# Mutating a nanobody against a Nocardioides DUF2695 protein

The surface covered by this nanobody was an arginine-rich patch on a DUF2695 domain-containing protein from Nocardioides, spanning a helix, a short strand and the loop near the C-terminus.

Target: MVEPSESECLLCFLRRAVAGDGCAHTWEHVLRFREARVPRAVGLEQRLLGVGARCDCTVLERGFWPARALWQRDLDTDELTEPTPWPGCAGVGATSARPCAHWVRRTRWDVPSGW

Starting nanobody: QVQLQESGGGLVQAGGSLRLSCAASGSISSYDDYGWYRQAPGKEREFVAGISGDGITFYADSVKGRFTISRDNAKNTVYLQMNSLKPEDTAVYYCAVDKIRPYPDDGIQVKVEEYWGQGTQVTVSS

The two are predicted to dock like this:
């Protein structure tokens, strides 16, 4: 069982919840976050559809990247990888569904070049 | 609702430079994403460069190191500096904008519309 923390943003919560409890390809974790943290944000699921998400795990897969500064270069493969371990949430307001500073919106283009 | 006007195209010798401009008017905000695309005769339109509302830049492999995209939010104008031009860069270049709507309560930013300019011809002679 994974529950959102008081200052944890939606995206950091989803990362933990999908890793710990998996994704049933529903909005289960998003709805848990909304009920616990932002019960009046009734448009949240609809907004997430707008970034291409269809379930909990696709929010991250299709909607957002970790901030570029957090990516790590693997010394063995010379490839950029997502941060491991995850540095945790940068924090958001108690009633906020906003992404924290550790996340950036994906665009329709591939991973940014020229960082 | 949004009009895009490209300029700066023309004829240039290989190895030369051009700077394209895309002036946007109408319902424009700093959140919007801009892209440059090109289409050579008989080929499909291809992505060249993009710049997001957050200022993150993207480039096609064929232009990395030679082209630079930038934007001036005060003028609602996006630029494509094209250096070391090759005959293969000959094409009609199009500016496009993806209109992004931020939603204050949840902070989610959604693409809601896209608009295209009419294009500007770039011809690189050998």
């Amino acid at each position: 069982m994974v529950e959102p923390s008081e200052s944890e943003c939606l995206l950091c919560f989803l990362r933990r919840a999908v890793a710990g409890d998996g994704c049933a390809h529903t909005w289960e974790h998003v709805l848990r976050f909304r009920e616990a943290r932002v019960p009046r944000a009734v448009g949240l699921e609809q907004r997430l559809l707008g970034v291409g998400a269809r379930c909990d795990c696709t929010v991250l897969e299709r909607g957002f990247w970790p901030a570029r500064a957090l990516w790590q270069r693997d010394l063995d493969t010379d490839e950029l990888t997502e941060p491991t371990p995850w540095p945790g949430c940068a924090g958001v307001g108690a009633t906020s569904a906003r992404p924290c500073a550790h996340w950036v919106r994906r665009t329709r283009w591939d991973v940014p070049s020229g960082w | 609702q949004v009009q895009l006007q490209e300029s700066g195209g023309g004829l240039v010798q290989a190895g030369g430079s051009l700077r394209l401009s895309c002036a946007a008017s109408g319902s424009i905000s700093s959140y919007d994403d801009y892209g440059w695309y090109r289409q050579a005769p008989g080929k499909e339109r291809e992505f060249v460069a993009g710049i997001s509302g957050d200022g993150i830049t993207f480039y096609a492999d064929s232009v990395k190191g030679r082209f630079t995209i930038s934007r001036d939010n005060a003028k609602n104008t996006v630029y494509l500096q094209m250096n070391s031009l090759k005959p293969e860069d000959t094409a009609v270049y199009y500016c496009a904008v993806d209109k992004i709507r931020p939603y204050p309560d949840d902070g989610i930013q959604v693409k809601v519309e896209e608009y295209w300019g009419q294009g500007t011809q770039v011809t690189v002679s050998s």

All complexes were modelled, so both the structures and the binding outcomes are predictions rather than measurements. Numbering runs sequentially along each chain, without an antibody scheme, and residues belong to the binder unless marked as the target's.

At the start, D33 in CDR1 formed a salt bridge with target R105. In CDR3, D98 and E114 paired with target R108, and D106 with target R47. Framework residues Y37 and F47 met target W109.

## 1. G53D

The calculation strongly disfavored G53D. This CDR2 glycine had only grazed target R105, and the mutant could not be placed reliably. An acid near an arginine looks attractive, but the site may lack room for a side chain or need glycine's backbone freedom.

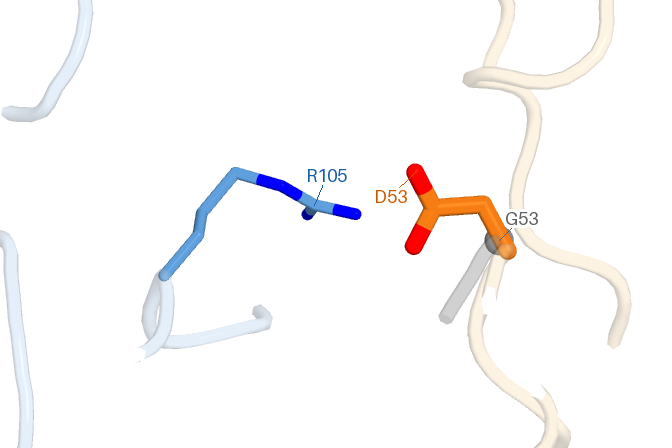
G53D overlaid on the baseline pose near target R105, with the old side chain gray, the new one orange and target residues blue. Here and below, any dashes link polar atoms that lie close in one sampled model; some don't hold up in repeat predictions, and the text doesn't count them.

## 2. F58M and Q109Y

With F58M and Q109Y, predicted binding was reduced. In CDR2, F58 had rested against target W109, D110, V111 and P112, whereas methionine reached target W109 and W115. In CDR3, Y109 stayed against target R105 but lost glutamine's hydrogen bond. Either change could have been responsible.

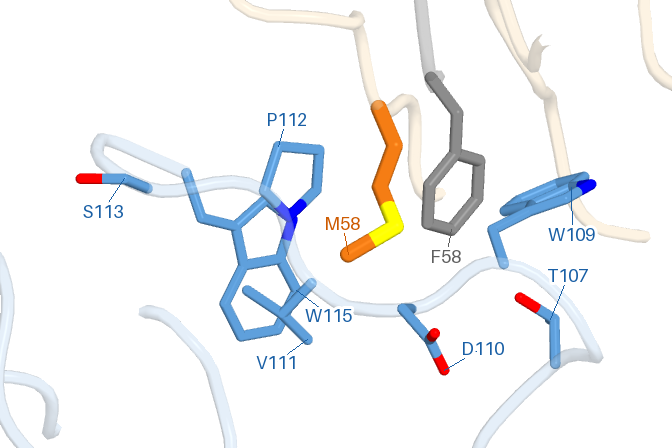
F58M beside target W109, D110, V111, P112 and W115.

## 3. F58E

F58E left predicted binding essentially unchanged. Glutamate kept the contact with target W109, gave up the rest of the ring's packing and formed a salt bridge with target R68. Y37 also lost its hydrogen bond to target W109. The new charge pair may have offset these losses, and the baseline kept F58.

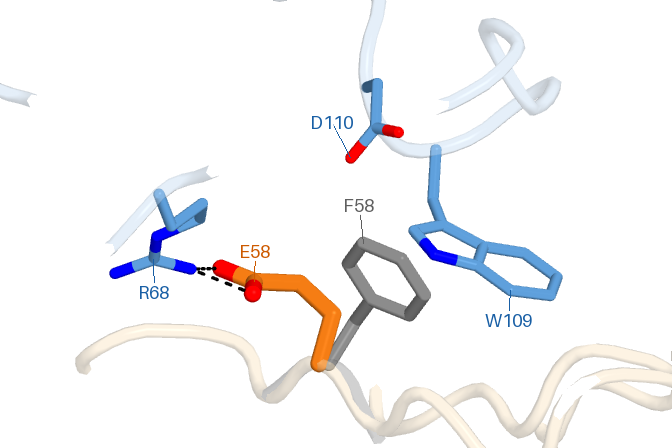
F58E near target R68, W109 and D110, with the old binder overlaid on the new pose.

## 4. G107N and I108V

The CDR3 mutant carrying G107N and I108V ranked far lower. G107 had brushed target R98 and P99, while I108 lay against target R47 in the helix. No dependable complex emerged, so a distorted loop and poorer packing by the shorter valine are only possible explanations.

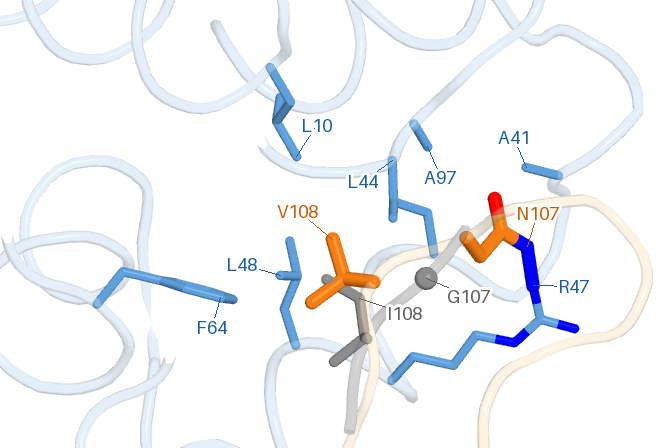
G107N and I108V with target L44, R47 and A97.

## 5. G53D and I56L

Combining G53D with I56L weakened the modelled interaction. G53 had made only marginal contact with target R105, and I56 had no consistent partner. The binding geometry was again uncertain, so the contacts cannot explain why the drop was smaller than with G53D alone.

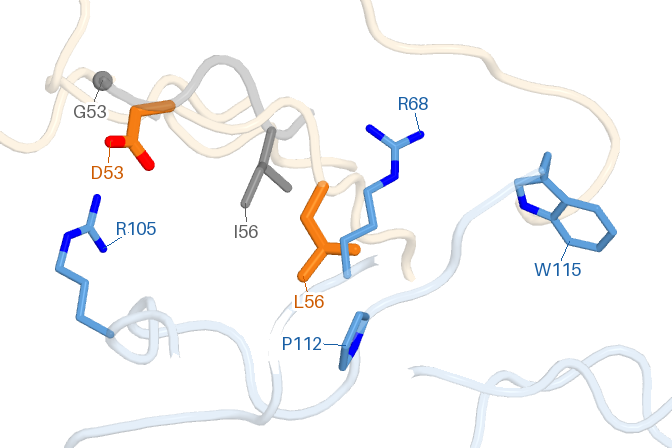
G53D and I56L with target R68, R105, P112 and W115.

## 6. I100Y

I100Y improved predicted binding and entered the baseline. Both side chains at this CDR3 position lay against target R105, and elsewhere D106 gained contact with target A97. A flat aromatic ring can stack on arginine's positively charged guanidinium group, which plausibly suited this site better than a branched aliphatic chain.

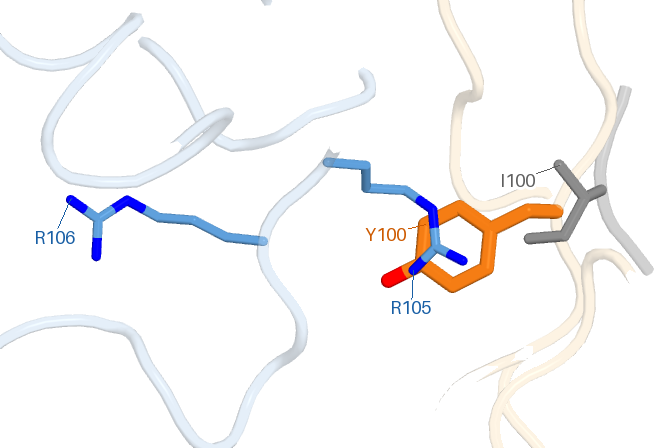
I100Y beside target R105 and R106.

## 7. D98N and Y100G

D98N with Y100G was heavily disfavored by the calculation. The mutations removed the charge that paired with target R108 and the ring that covered target R105, and no reliable arrangement was found. Both arginines lost a partner at once, so the costs cannot be separated.

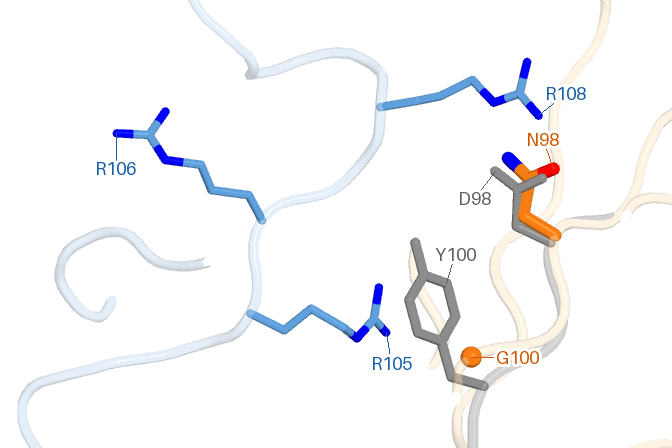
D98N and Y100G overlaid on the baseline pose near target R105 and R108.

## 8. D33N and D98V

Predicted binding fell sharply with D33N and D98V. The aspartates had formed salt bridges with target R105 and R108, respectively, and the mutant had no trustworthy placement. Neither replacement carries a charge, suggesting that electrostatic pairing mattered at one or both sites.

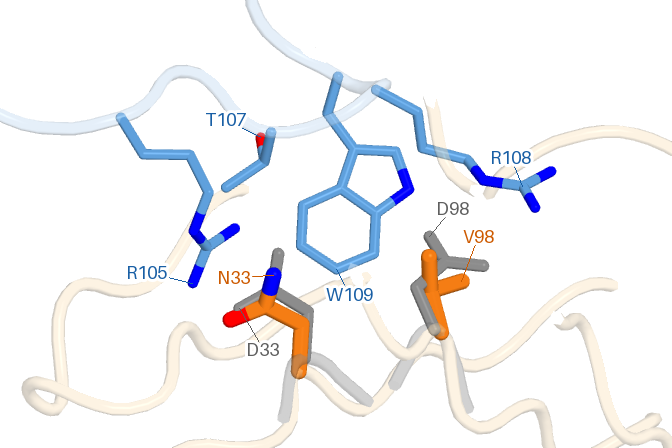
D33N and D98V overlaid on the baseline pose near target R105, R108 and W109.

## 9. F58Y and K111P

F58Y plus K111P ranked about level with the baseline and was not kept. Y58 retained packing with target T107 and W109, exchanging target W65 and D110 for V111 and P112. In CDR3, proline removed a positive charge near target R108 and only skimmed target G50. Y100 gained a hydrogen bond to target R105 as Q109 lost its packing there. Relieving the apparent repulsion brought no net benefit in this combination.

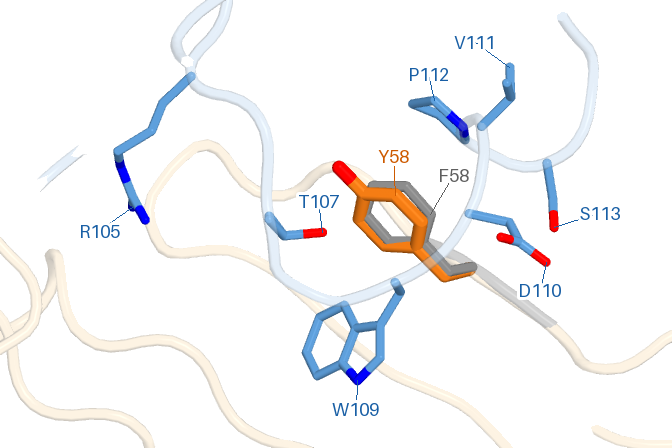
F58Y near target T107, W109, V111 and P112, with the old binder overlaid on the new pose.

## 10. F58Y and P102E

The calculation favored F58Y with P102E, and both joined the baseline. In CDR3, P102 had lacked a regular partner, but glutamate formed a salt bridge with target R98. Y58 packed as in the previous mutant, and Y100 again hydrogen-bonded to target R105. The comparison points toward the new charge pair, although neither mutation was tested alone.

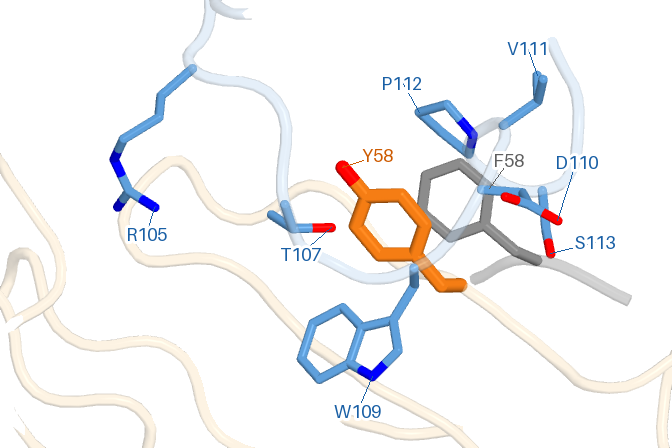
F58Y among target T107, W109, V111 and P112.

## 11. D54E and Q109A

The modelled interaction stayed much the same with D54E and Q109A, so the baseline stood. In CDR2, the longer glutamate turned a glancing contact with target V104 into packing, while alanine gave up the hydrogen bond to target R105. Either the effects cancelled or neither mattered much.

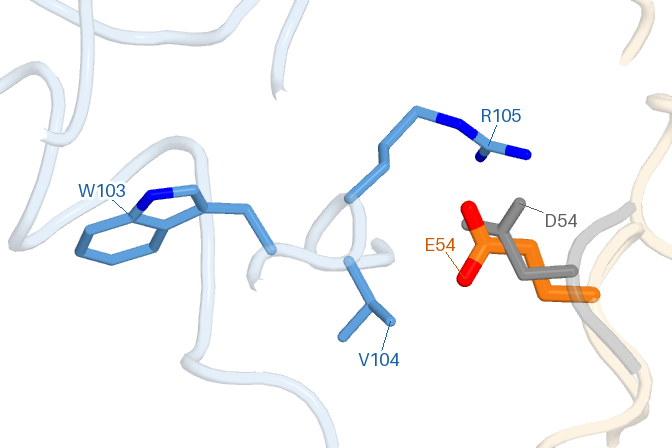
D54E beside target W103, V104 and R105.

## 12. D98Q and V110R

D98Q and V110R together made the modelled interaction far weaker. D98 had paired with target R108, and V110 in CDR3 had sat against target R47 and G50. The new complex was too uncertain to interpret, but removing an acid and adding a bulky cation probably suited this basic surface poorly.

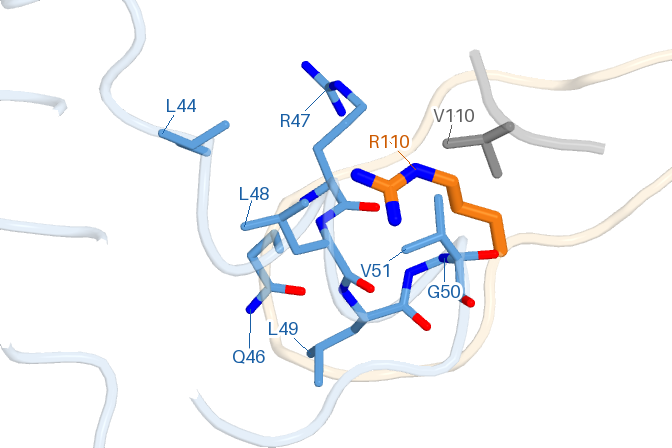
V110R overlaid on the baseline pose near target R47, G50 and V51.

## 13. G50D and Q109S

The mutant with G50D and Q109S ranked far lower. The binder's G50, in CDR2, had lightly touched target W109, and Q109 had hydrogen-bonded to target R105. No convincing placement remained. Since alanine at 109 had been tolerated alongside D54E, crowding the tryptophan with aspartate is the likelier cause, though unproven.

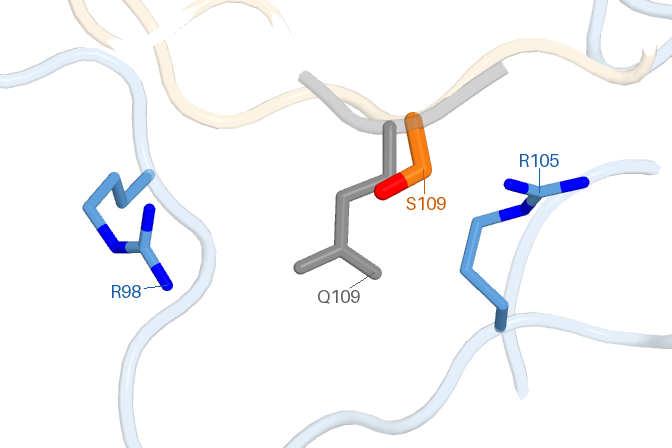
Q109S with target R98 and R105.

## 14. D54E and G55R

Predicted binding improved with D54E and G55R, and both CDR2 mutations were carried forward. E54 only grazed target V104, and R55, like the glycine before it, found no lasting partner. Nearby, Y58 gained a hydrogen bond to target T107. The loop may have settled differently, but the mutated residues' own contacts do not explain the gain.

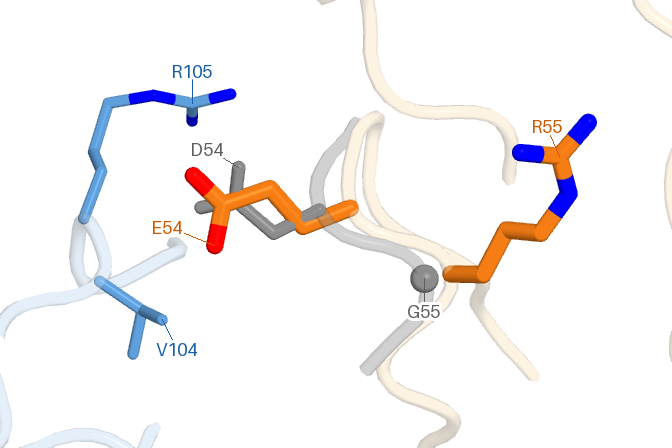
D54E and G55R with target V104 and R105.

## 15. D33Y

D33Y ranked lower than the baseline. Tyrosine kept contact with target W109 and added target T107, but the salt bridge to target R105 disappeared, as did Y31's backbone hydrogen bond to that arginine. The added packing apparently could not replace the charge pair.

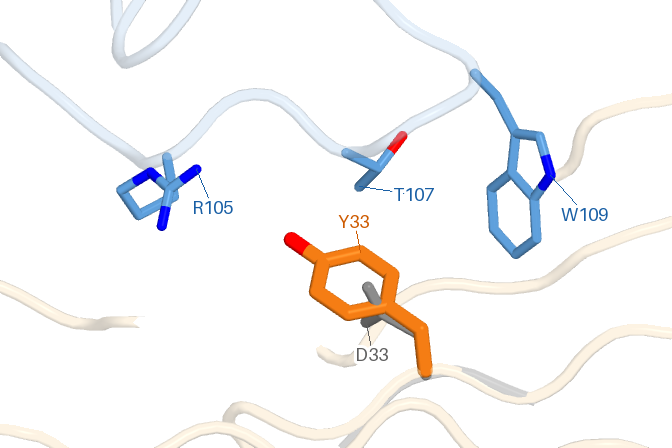
D33Y near target R105, T107 and W109, with the old binder overlaid on the new pose.

## 16. D33L and Y59P

Pairing D33L with Y59P greatly reduced predicted binding. Like tyrosine, L33 touched target T107 and W109 without bridging to target R105. In CDR2, P59 lost the backbone hydrogen bond to target S113, and Y37 also lost its bond to target W109. Proline restricts the backbone and lacks an amide hydrogen, which may have deepened the loss.

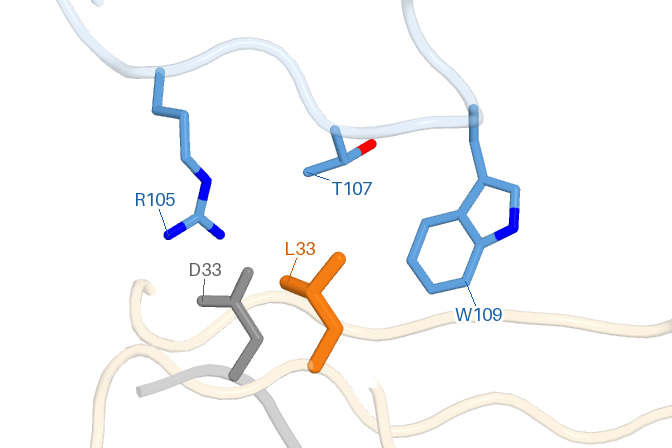
D33L beside target R105, T107 and W109.

## 17. D98T and Y100K

The calculation strongly disfavored D98T with Y100K. Threonine hardly reached target R108, ending that salt bridge. Lysine lost tyrosine's packing and hydrogen bond with target R105, and D33's salt bridge there also disappeared. Repulsion between lysine and arginine may have compounded the missing acid.

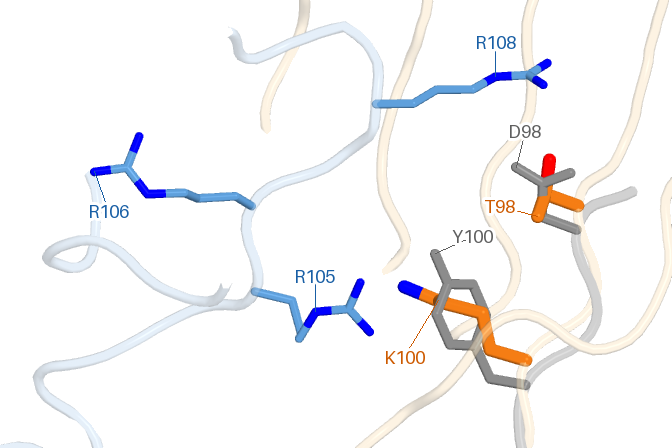
D98T and Y100K with target R105, R106 and R108.

## The final design and what the target wants

The best design carried D54E, G55R, F58Y, I100Y and P102E, and ranked far higher than the start in predicted binding.

Final nanobody: QVQLQESGGGLVQAGGSLRLSCAASGSISSYDDYGWYRQAPGKEREFVAGISGERITYYADSVKGRFTISRDNAKNTVYLQMNSLKPEDTAVYYCAVDKYREYPDDGIQVKVEEYWGQGTQVTVSS

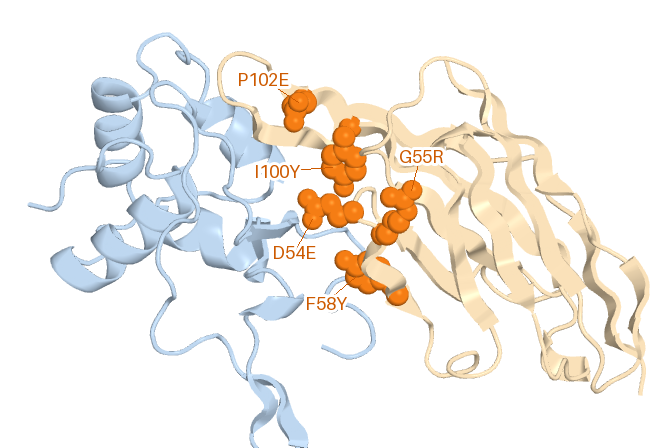
The final complex, with the target pale blue, the binder pale orange and side chains that differ from the start as orange spheres.

The predictions favor acids facing the target's arginines: D33 at target R105, D98 and E114 at target R108, E102 at target R98, and D106 at target R47. Every mutant that replaced D33 or D98 ranked lower, although D98 was never changed alone. Tyrosine at 100, against target R105, was the only gain traced to a single mutation.

Around target W109 and its loop, the favored model places Y37, F47 and Y58, with backbone hydrogen bonds from T57 and Y59 to target S113. Position 58 seems adaptable, since glutamate also held level there. On the helix, Y103, I108 and V110 supply aromatic and aliphatic packing against target R47.

The calculations argue against neutralizing the central acids, replacing the binder's glycines at 50, 53 or 107, putting proline at 59, or adding positive charge at 100 or 110. Most of these warnings come from paired mutations, and the one on charge is local: R55, with no steady target contact, was part of a favored mutant.